# A Helical Minibinder Against a Cupin Domain

The target is a cupin domain-containing protein from Rhodospirillales: MTAAGNWQITAMLRYPVAMNTPTDWRNAVQVRRATALADERAMQGGRTTVFDFSGIGGSEKAWVGSVHVAPGSNTGPHTHGRHEVMIHAVRGRSEIRWGARLEYAIEIGPGDAVYFAPHVPHQERSLETTEMVEYLVVRSDNEKIANQLPDVQPVENPQCF

The starting binder has 69 residues: GKEELRKALEARLKALYRARSNVDDQIDVNLWSGGDGHKKAKRQDEYFAERRGIKAQIDAVKAQLAALN

Structure prediction before any mutation:
Amino acid sequence: MTAAGNWQITAMLRYPVAMNTPTDWRNAVQVRRATALADERAMQGGRTTVFDFSGIGGSEKAWVGSVHVAPGSNTGPHTHGRHEVMIHAVRGRSEIRWGARLEYAIEIGPGDAVYFAPHVPHQERSLETTEMVEYLVVRSDNEKIANQLPDVQPVENPQCF
Amino acid sequence: GKEELRKALEARLKALYRARSNVDDQIDVNLWSGGDGHKKAKRQDEYFAERRGIKAQIDAVKAQLAALN
Repeated sequence: MTAAGNWQITAMLRYPVAMNTPTDWRNAVQVRRATALADERAMQGGRTTVFDFSGIGGSEKAWVGSVHVAPGSNTGPHTHGRHEVMIHAVRGRSEIRWGARLEYAIEIGPGDAVYFAPHVPHQERSLETTEMVEYLVVRSDNEKIANQLPDVQPVENPQCF
Repeated sequence: GKEELRKALEARLKALYRARSNVDDQIDVNLWSGGDGHKKAKRQDEYFAERRGIKAQIDAVKAQLAALN
């Protein structure tokens, strides 16, 4: 048992810390109900955020949201900058290519989870022709980083896993 | 009064979060769109600039709300 460090940790646990602690707990738990909220968020392109937790009283240290991807849609090559990004595939199949020339590829489907390291060049493509693809997405914070890489020259035949 | 100001600031904050969400949607639409990659990259930078402006306003309103407590 360390003498000085342990008492400070124990004392901190004994005294409630008011840093970022709300004075009214009413809204400290927020629920997003399973619904077809994408219809309310303009279906203009290949990907729509159905819900997230950013907003008044919501998440500040992570972004978590549900997204729908239209059939046949794909990104261009891009990175998420400094973000760690994780996804959990809920519905539908997708291809992920990654690497400086998108030389690696993998298919993912429902139940799979993916981690994207900071700065990794990648491209996502829906493999569905009629159904939406659905992901639950986690980002390192509420910033939105999607740096396009228009000069990437993908290899013709990526290594598939 | 103080309570009316708080309600106005909360309403503004809600509108700013909606504006941020709309810009984030446009960033996604641009990312998933076809077309010239360099034009898409320039458009993306314009959206990021708009988003930074909205974030600055959000931060200012949050500071004003904190000052009312």

The site consists mostly of loops, and two binder helices lie across it. On helix 1, Tyr17 rests against the target's Gly55 and Ile56, and Asp28 sits between the target's Arg47 and Lys144. The binder's Leu31 and Trp32 meet the target loop from Ser73 to His78. Helix 2 follows the target segment from Asn142 to Asp151.

All structures and effects described here are predictions, and none has been measured. Each design is built from the running best and compared with it.

## The Ile56 and Ala146 loops

The mutation Y17F leaves predicted affinity essentially unchanged. The binder's Phe17 lies against the target's Gly55 and Ile56 just as tyrosine does, suggesting that the ring makes the contact and the hydroxyl adds little. The starting design remains the running best.

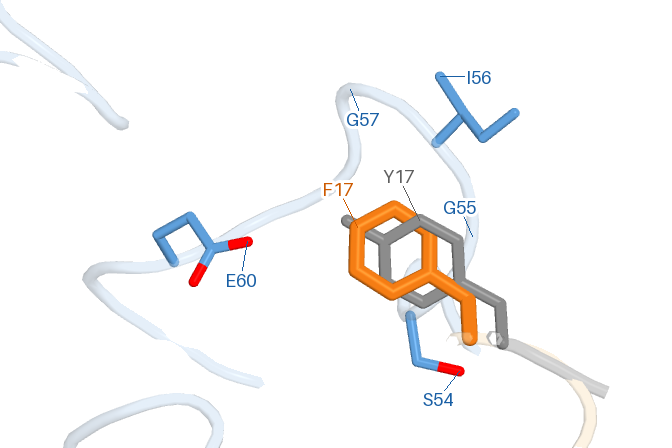
Y17F near the target's Gly55 and Ile56, with the old side chain in gray, the new one in orange and target residues in blue. Dashes in these pictures mark polar contacts in a single prediction; only those that persist from model to model count as bonds in the text.

With F48H, predicted affinity increases. The binder's Phe48 touches only the target's Ala146, whereas histidine also reaches Ile145 and Asn147 and hydrogen-bonds to the Ala146 backbone. Exposed backbone offers polar groups that a phenyl ring cannot satisfy, so a ring able to both pack and hydrogen-bond is plausibly a better match. This design becomes the running best.

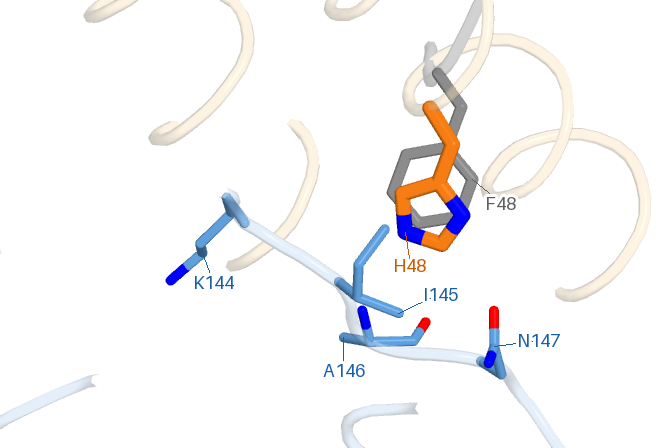
F48H beside the target's Ile145, Ala146 and Asn147.

## Across both helices

Together, R20G, L31Y and R51K are predicted to weaken binding greatly. Gly20 gives up the arginine's hydrogen bond to the backbone of the target's Ser54. Tyr31 reaches the target's Ala146 but loses the backbone hydrogen bond to Gly76, while Lys51 no longer leans on the target's Glu143 and Lys144. The binder also shifts, and glycine may destabilize its helix, so no single mutation can be blamed.

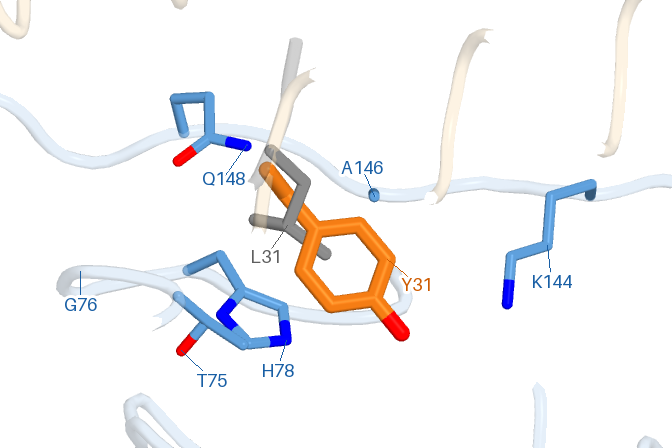
L31Y near the target's Thr75, Gly76, His78 and Ala146.

The modelled interaction gets much weaker with S21K, V29P and A41S, and no reliable placement of the binder emerges. In the running best, Ser21 hydrogen-bonds to the target's Ser54, Val29 grazes its Gln44, and Ala41 lies against its Pro150. Proline is a reasonable suspect because it interrupts helical hydrogen bonding, but it is not tested alone.

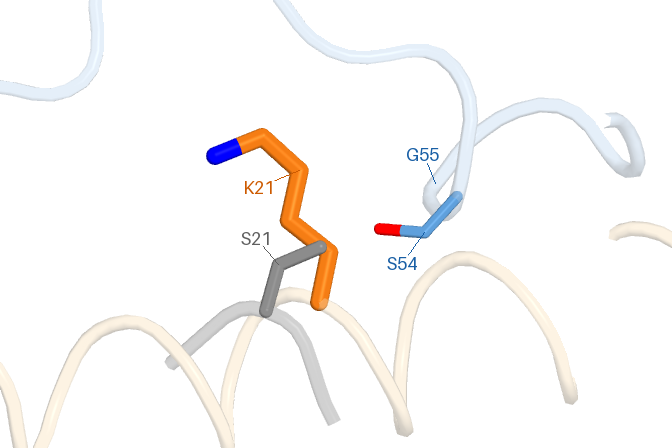
S21K beside the target's Ser54 and Gly55.

Combining H38T, H48M and R51Y decreases predicted affinity. Thr38 loses the histidine's hydrogen bond to the target's Asp151 and only brushes Pro150. Met48 covers the same target residues as histidine but cannot make its bond to the Ala146 backbone, while Tyr51 stays against the target's Asn142 to Lys144. The lost hydrogen bonds may outweigh the gains elsewhere, which include salt bridges from the binder's Asp24.

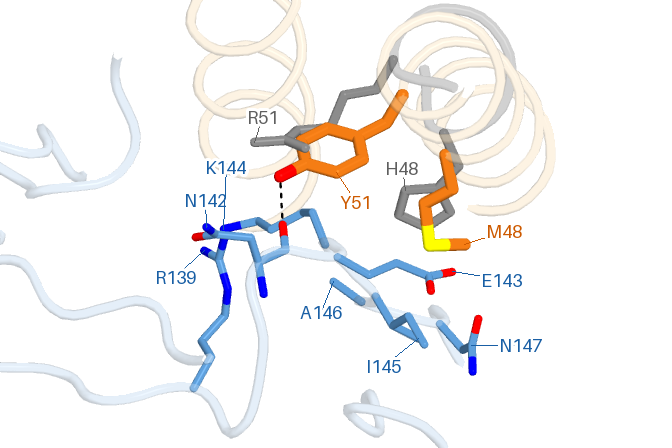
R51Y and H48M along the target segment from Asn142 to Asn147.

The design carrying K14R, W32Y and Q44M is predicted to strengthen binding. Neither residue at binder position 14 holds a steady contact here. Tyr32 keeps the tryptophan's contacts with the target's Gly46, Arg47, Val69 and Ser73 to Thr75, but lets go of Glu124. Met44 trades a hydrogen bond to the target's Ala146 backbone for packing against that residue, and still touches Gln148.

The binder settles into a different position, perhaps a better fit for the smaller ring and the methionine, although their contributions cannot be separated. All three mutations enter the running best.

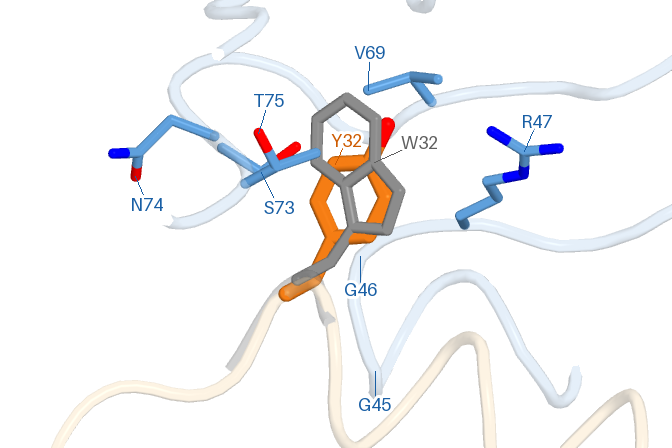
W32Y among the target's Gly46, Arg47, Val69 and Ser73 to Thr75.

## The Arg47 and Ile56 surfaces

Predicted affinity decreases sharply with D28Y, which leaves the binder without a dependable pose. The binder's Asp28 forms salt bridges with both Arg47 and Lys144 of the target. Tyrosine removes the negative charge between these positive groups and adds considerable bulk, and either change could explain the loss.

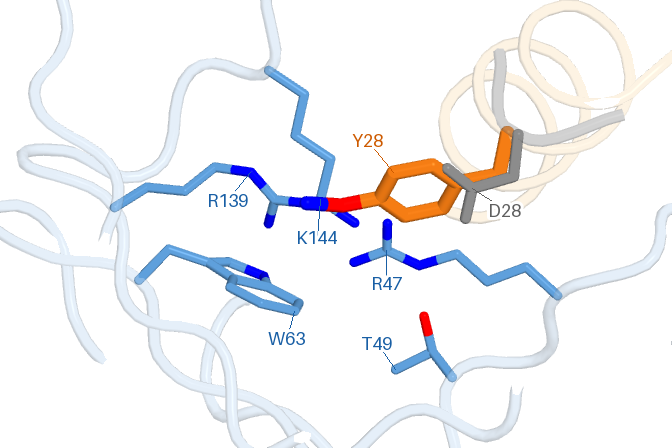
D28Y near the target's Arg47 and Lys144.

Y17F, now made in the updated running best, again has no appreciable effect on predicted affinity. Phenylalanine keeps the contacts with the target's Gly55 and Ile56 and adds Gly57. The hydroxyl appears dispensable in both backgrounds, and Tyr17 stays.

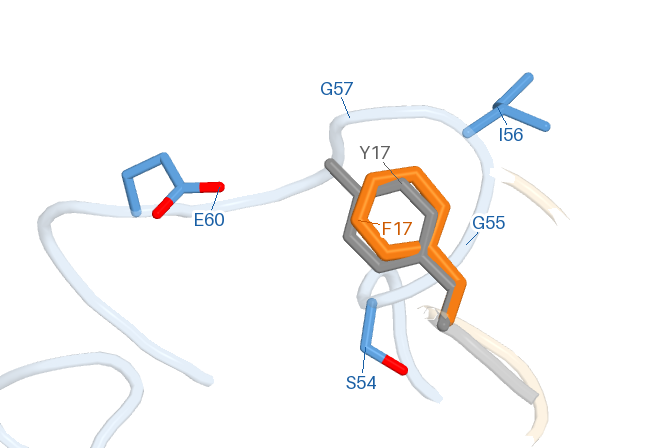
Y17F against the target loop from Ser54 to Gly57.

## Helix 2 and the segment from Glu143 to Pro150

The modelled interaction holds steady with A41E. Glutamate touches the target's Gln148 and Pro150, as alanine does, without gaining a charged partner. There seems to be room for a longer side chain but no reward for it, and the binder keeps Ala41.

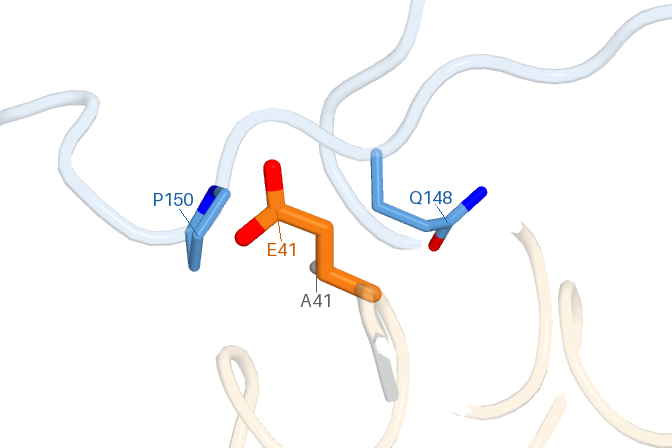
A41E beside the target's Gln148 and Pro150.

K39E also leaves predicted affinity about where it was. Neither lysine nor glutamate at this binder position contacts the target persistently, which probably explains why reversing the charge matters so little. It is not carried forward.

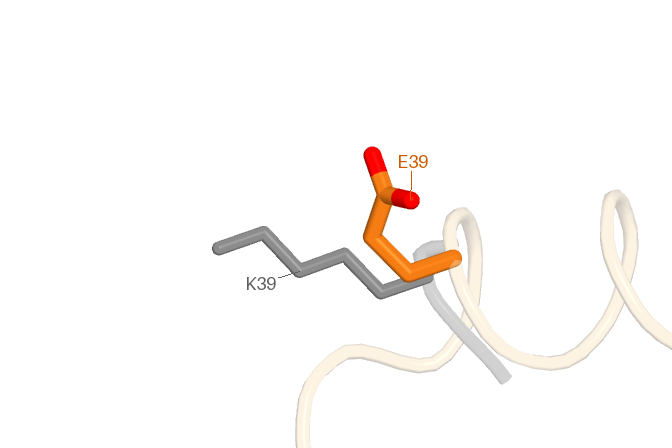
K39E, with no target residue close enough to be drawn.

H48R is predicted to weaken binding substantially. Arginine gains a salt bridge to the target's Glu143, but gives up both the packing on Ala146 and the hydrogen bond to its backbone. The binder's Leu31, Ala41 and Arg51 lose contacts too. A new charge pair evidently need not repay the loss of a compact, well-seated ring.

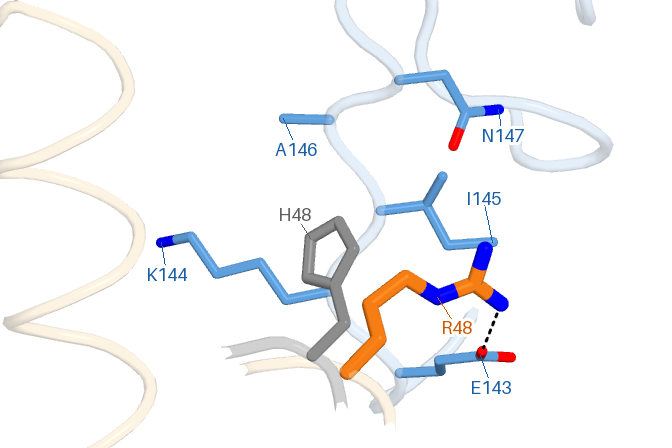
H48R along the target segment from Glu143 to Asn147.

## The Thr75 loop and its neighbors

With L31M, Y32N and H48S, the modelled interaction gets weaker. Met31 reaches the target's Arg47 but lacks the backbone bond to Gly76. Asn32 hydrogen-bonds to the target's Ser73 while losing Gly46, Val69 and Asn74, and Ser48 has no lasting contact. The binder shifts as well. Replacing two rings with small polar groups probably leaves too much surface uncovered, though the individual effects are unknown.

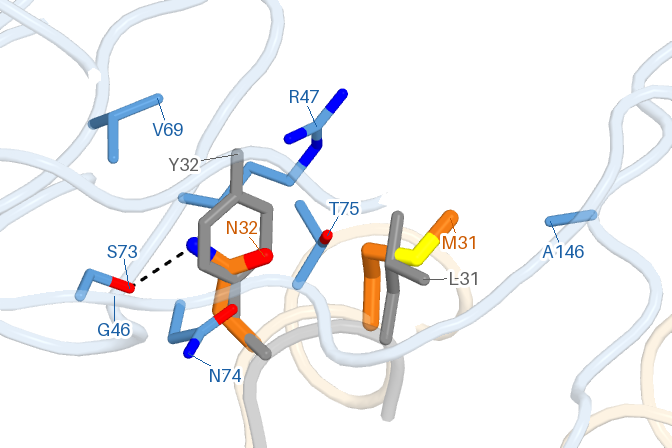
Y32N and L31M near the target's Arg47, Ser73, Thr75 and Ala146.

A large decrease in predicted affinity follows R20V, I27A and Y32F, and the binder's placement becomes uncertain. Valine cannot reproduce Arg20's hydrogen bond to the target's Asn142, and alanine offers less surface than Ile27 to its Lys144. Phe32 lacks the tyrosine hydroxyl. Without a trustworthy structure, these remain only candidate explanations.

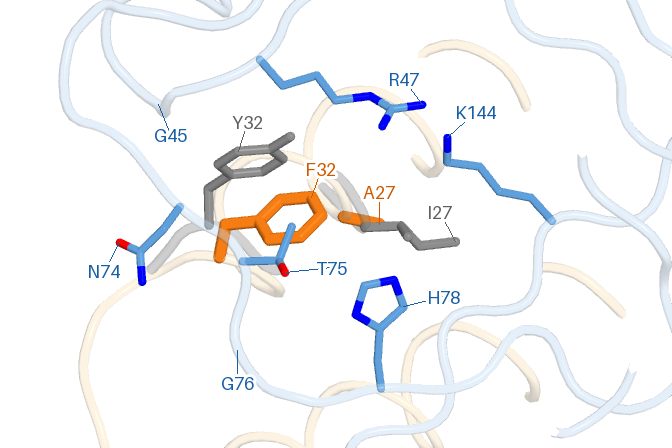
Y32F and I27A, overlaid on the earlier design's pose, near the target's Arg47, Thr75 and Lys144.

## From the Ile56 loop to Asn142

On its own, R20K makes little difference to predicted affinity. Lys20 only skims the target's Ser54, and the side chain of the target's Asn142 loses its hydrogen bonds to binder positions 20 and 51. These bonds therefore seem to contribute little. Arg20 is retained.

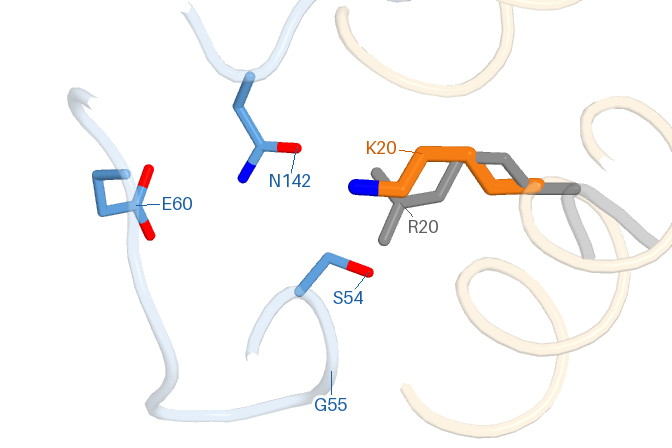
R20K near the target's Ser54 and Asn142.

Predicted affinity is similarly unmoved by K62Y. The lysine's salt bridge to the target's Glu60 gives way to tyrosine packing against the target's Arg14, and the binder's Arg20 switches from Asn142 to Ser54 on the target. The exchanges may cancel, or these contacts may simply matter little. The running best keeps Lys62.

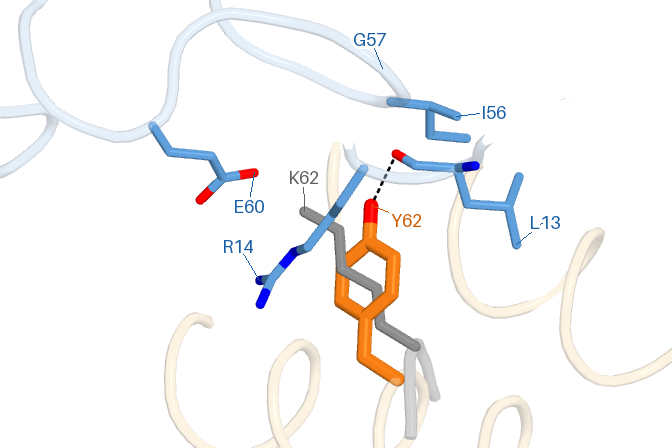
K62Y near the target's Arg14 and Glu60.

The binder mutation R14W makes the modelled interaction much weaker. Tryptophan gains a contact with the target's Ile56, where arginine has no steady partner in this design's parent. However, the binder's Leu31 loses its backbone bond to the target's Gly76, and its Arg20 and Arg51 also lose contacts. The bulky ring may disturb how the whole helix sits, since the local contact does not explain the result.

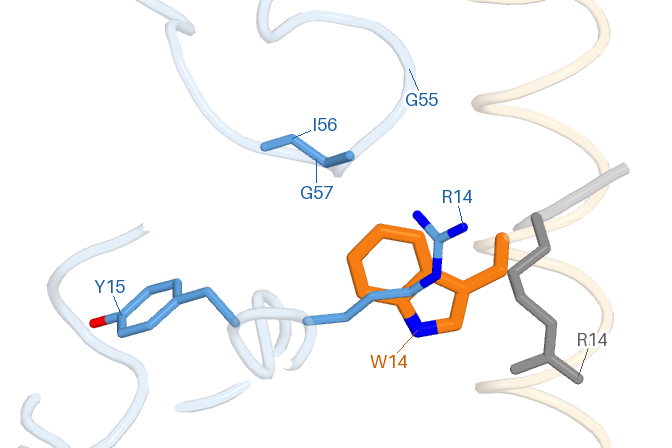
R14W near the target's Gly55, Ile56 and Gly57.

R51N increases predicted affinity. The binder's Arg51 hydrogen-bonds to the target's Asn142 and lies along Glu143 and Lys144, but it also brings positive charge close to the target's Arg139. Asparagine makes no lasting contact, while the binder's His48 regains its contact with the target's Asn147.

Relief of charge repulsion and better seating of helix 2 are plausible causes. The earlier lysine and tyrosine variants cannot test this, because both came with other mutations. This design is the new running best.

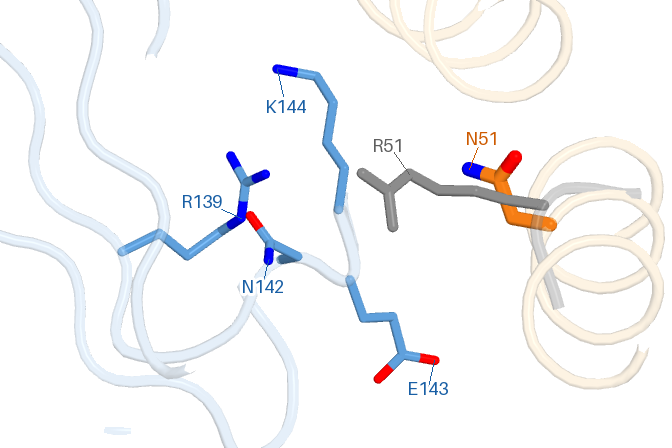
R51N near the target's Arg139, Asn142, Glu143 and Lys144.

## The end of helix 1

L31I is predicted to weaken binding. Isoleucine still touches the target's Thr75 and Ala146, but loses His78 and the backbone hydrogen bond to Gly76. The tyrosine and methionine variants lack that bond too, which suggests that leucine's particular shape lets the two backbones meet.

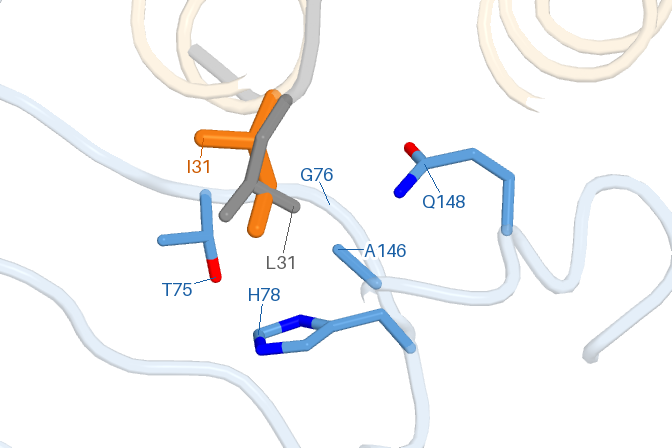
L31I near the target's Thr75, Gly76, His78 and Ala146.

With E10Q, I27A and D28E, predicted affinity decreases steeply. The local contacts hardly explain it: Gln10 still grazes the target's Ile56, Ala27 still touches its Lys144, and Glu28 keeps the salt bridges to Arg47 and Lys144. The binder's Lys40 gains a hydrogen bond to the target's Thr75 backbone, but Leu31 loses its bond to Gly76. A smaller residue at 27 or a longer acid at 28 might displace the helix end.

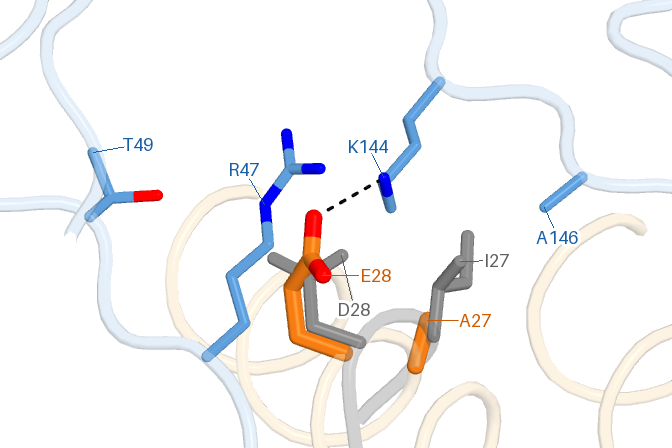
D28E and I27A near the target's Arg47 and Lys144.

## The whole interface

The best design overall carries K14R, W32Y, Q44M, F48H and R51N. Its predicted affinity is far higher than that of the start, and its interface is modelled with confidence.

Its sequence is: GKEELRKALEARLRALYRARSNVDDQIDVNLYSGGDGHKKAKRMDEYHAENRGIKAQIDAVKAQLAALN

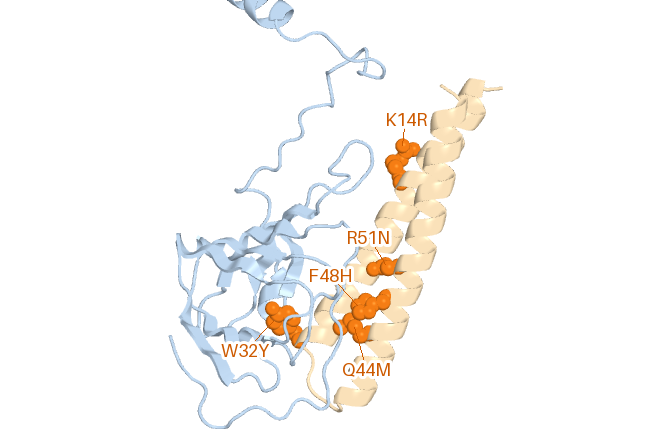
The final complex, with the target in pale blue, the binder in pale orange and side chains that differ from the start as orange spheres.

On helix 1, the predictions favor aspartate at position 28, between the target's Arg47 and Lys144, and leucine at 31, where the backbone can bond to the target's Gly76. That bond is missing from several designs with weaker predicted binding. Tyrosine at 32 covers the surface from the target's Gly46 to its Thr75, and isoleucine at 27 supports Lys144, although neither is tested in isolation. At 17, tyrosine and phenylalanine serve equally against the target's Ile56.

On helix 2, they favor histidine at 48, which combines packing with a hydrogen bond to the target's Ala146 backbone, and a short, neutral asparagine at 51, near the target's Arg139. Met44 against the target's Ala146 and Gln148, and His38 against its Pro150 and Asp151, extend the interface, though the evidence for each comes from combined mutations. Binder positions 39, 41 and 62 tolerate the single substitutions tried, and position 20 accepts lysine.

The predictions argue against bulky aromatics at 14 and 28, isoleucine at 31 and arginine at 48. Proline or glycine within helix 1, and alanine at 27, are also suspect. Overall, this target appears to favor side chains that let both helices sit closely against its loops and preserve hydrogen bonds to its backbone.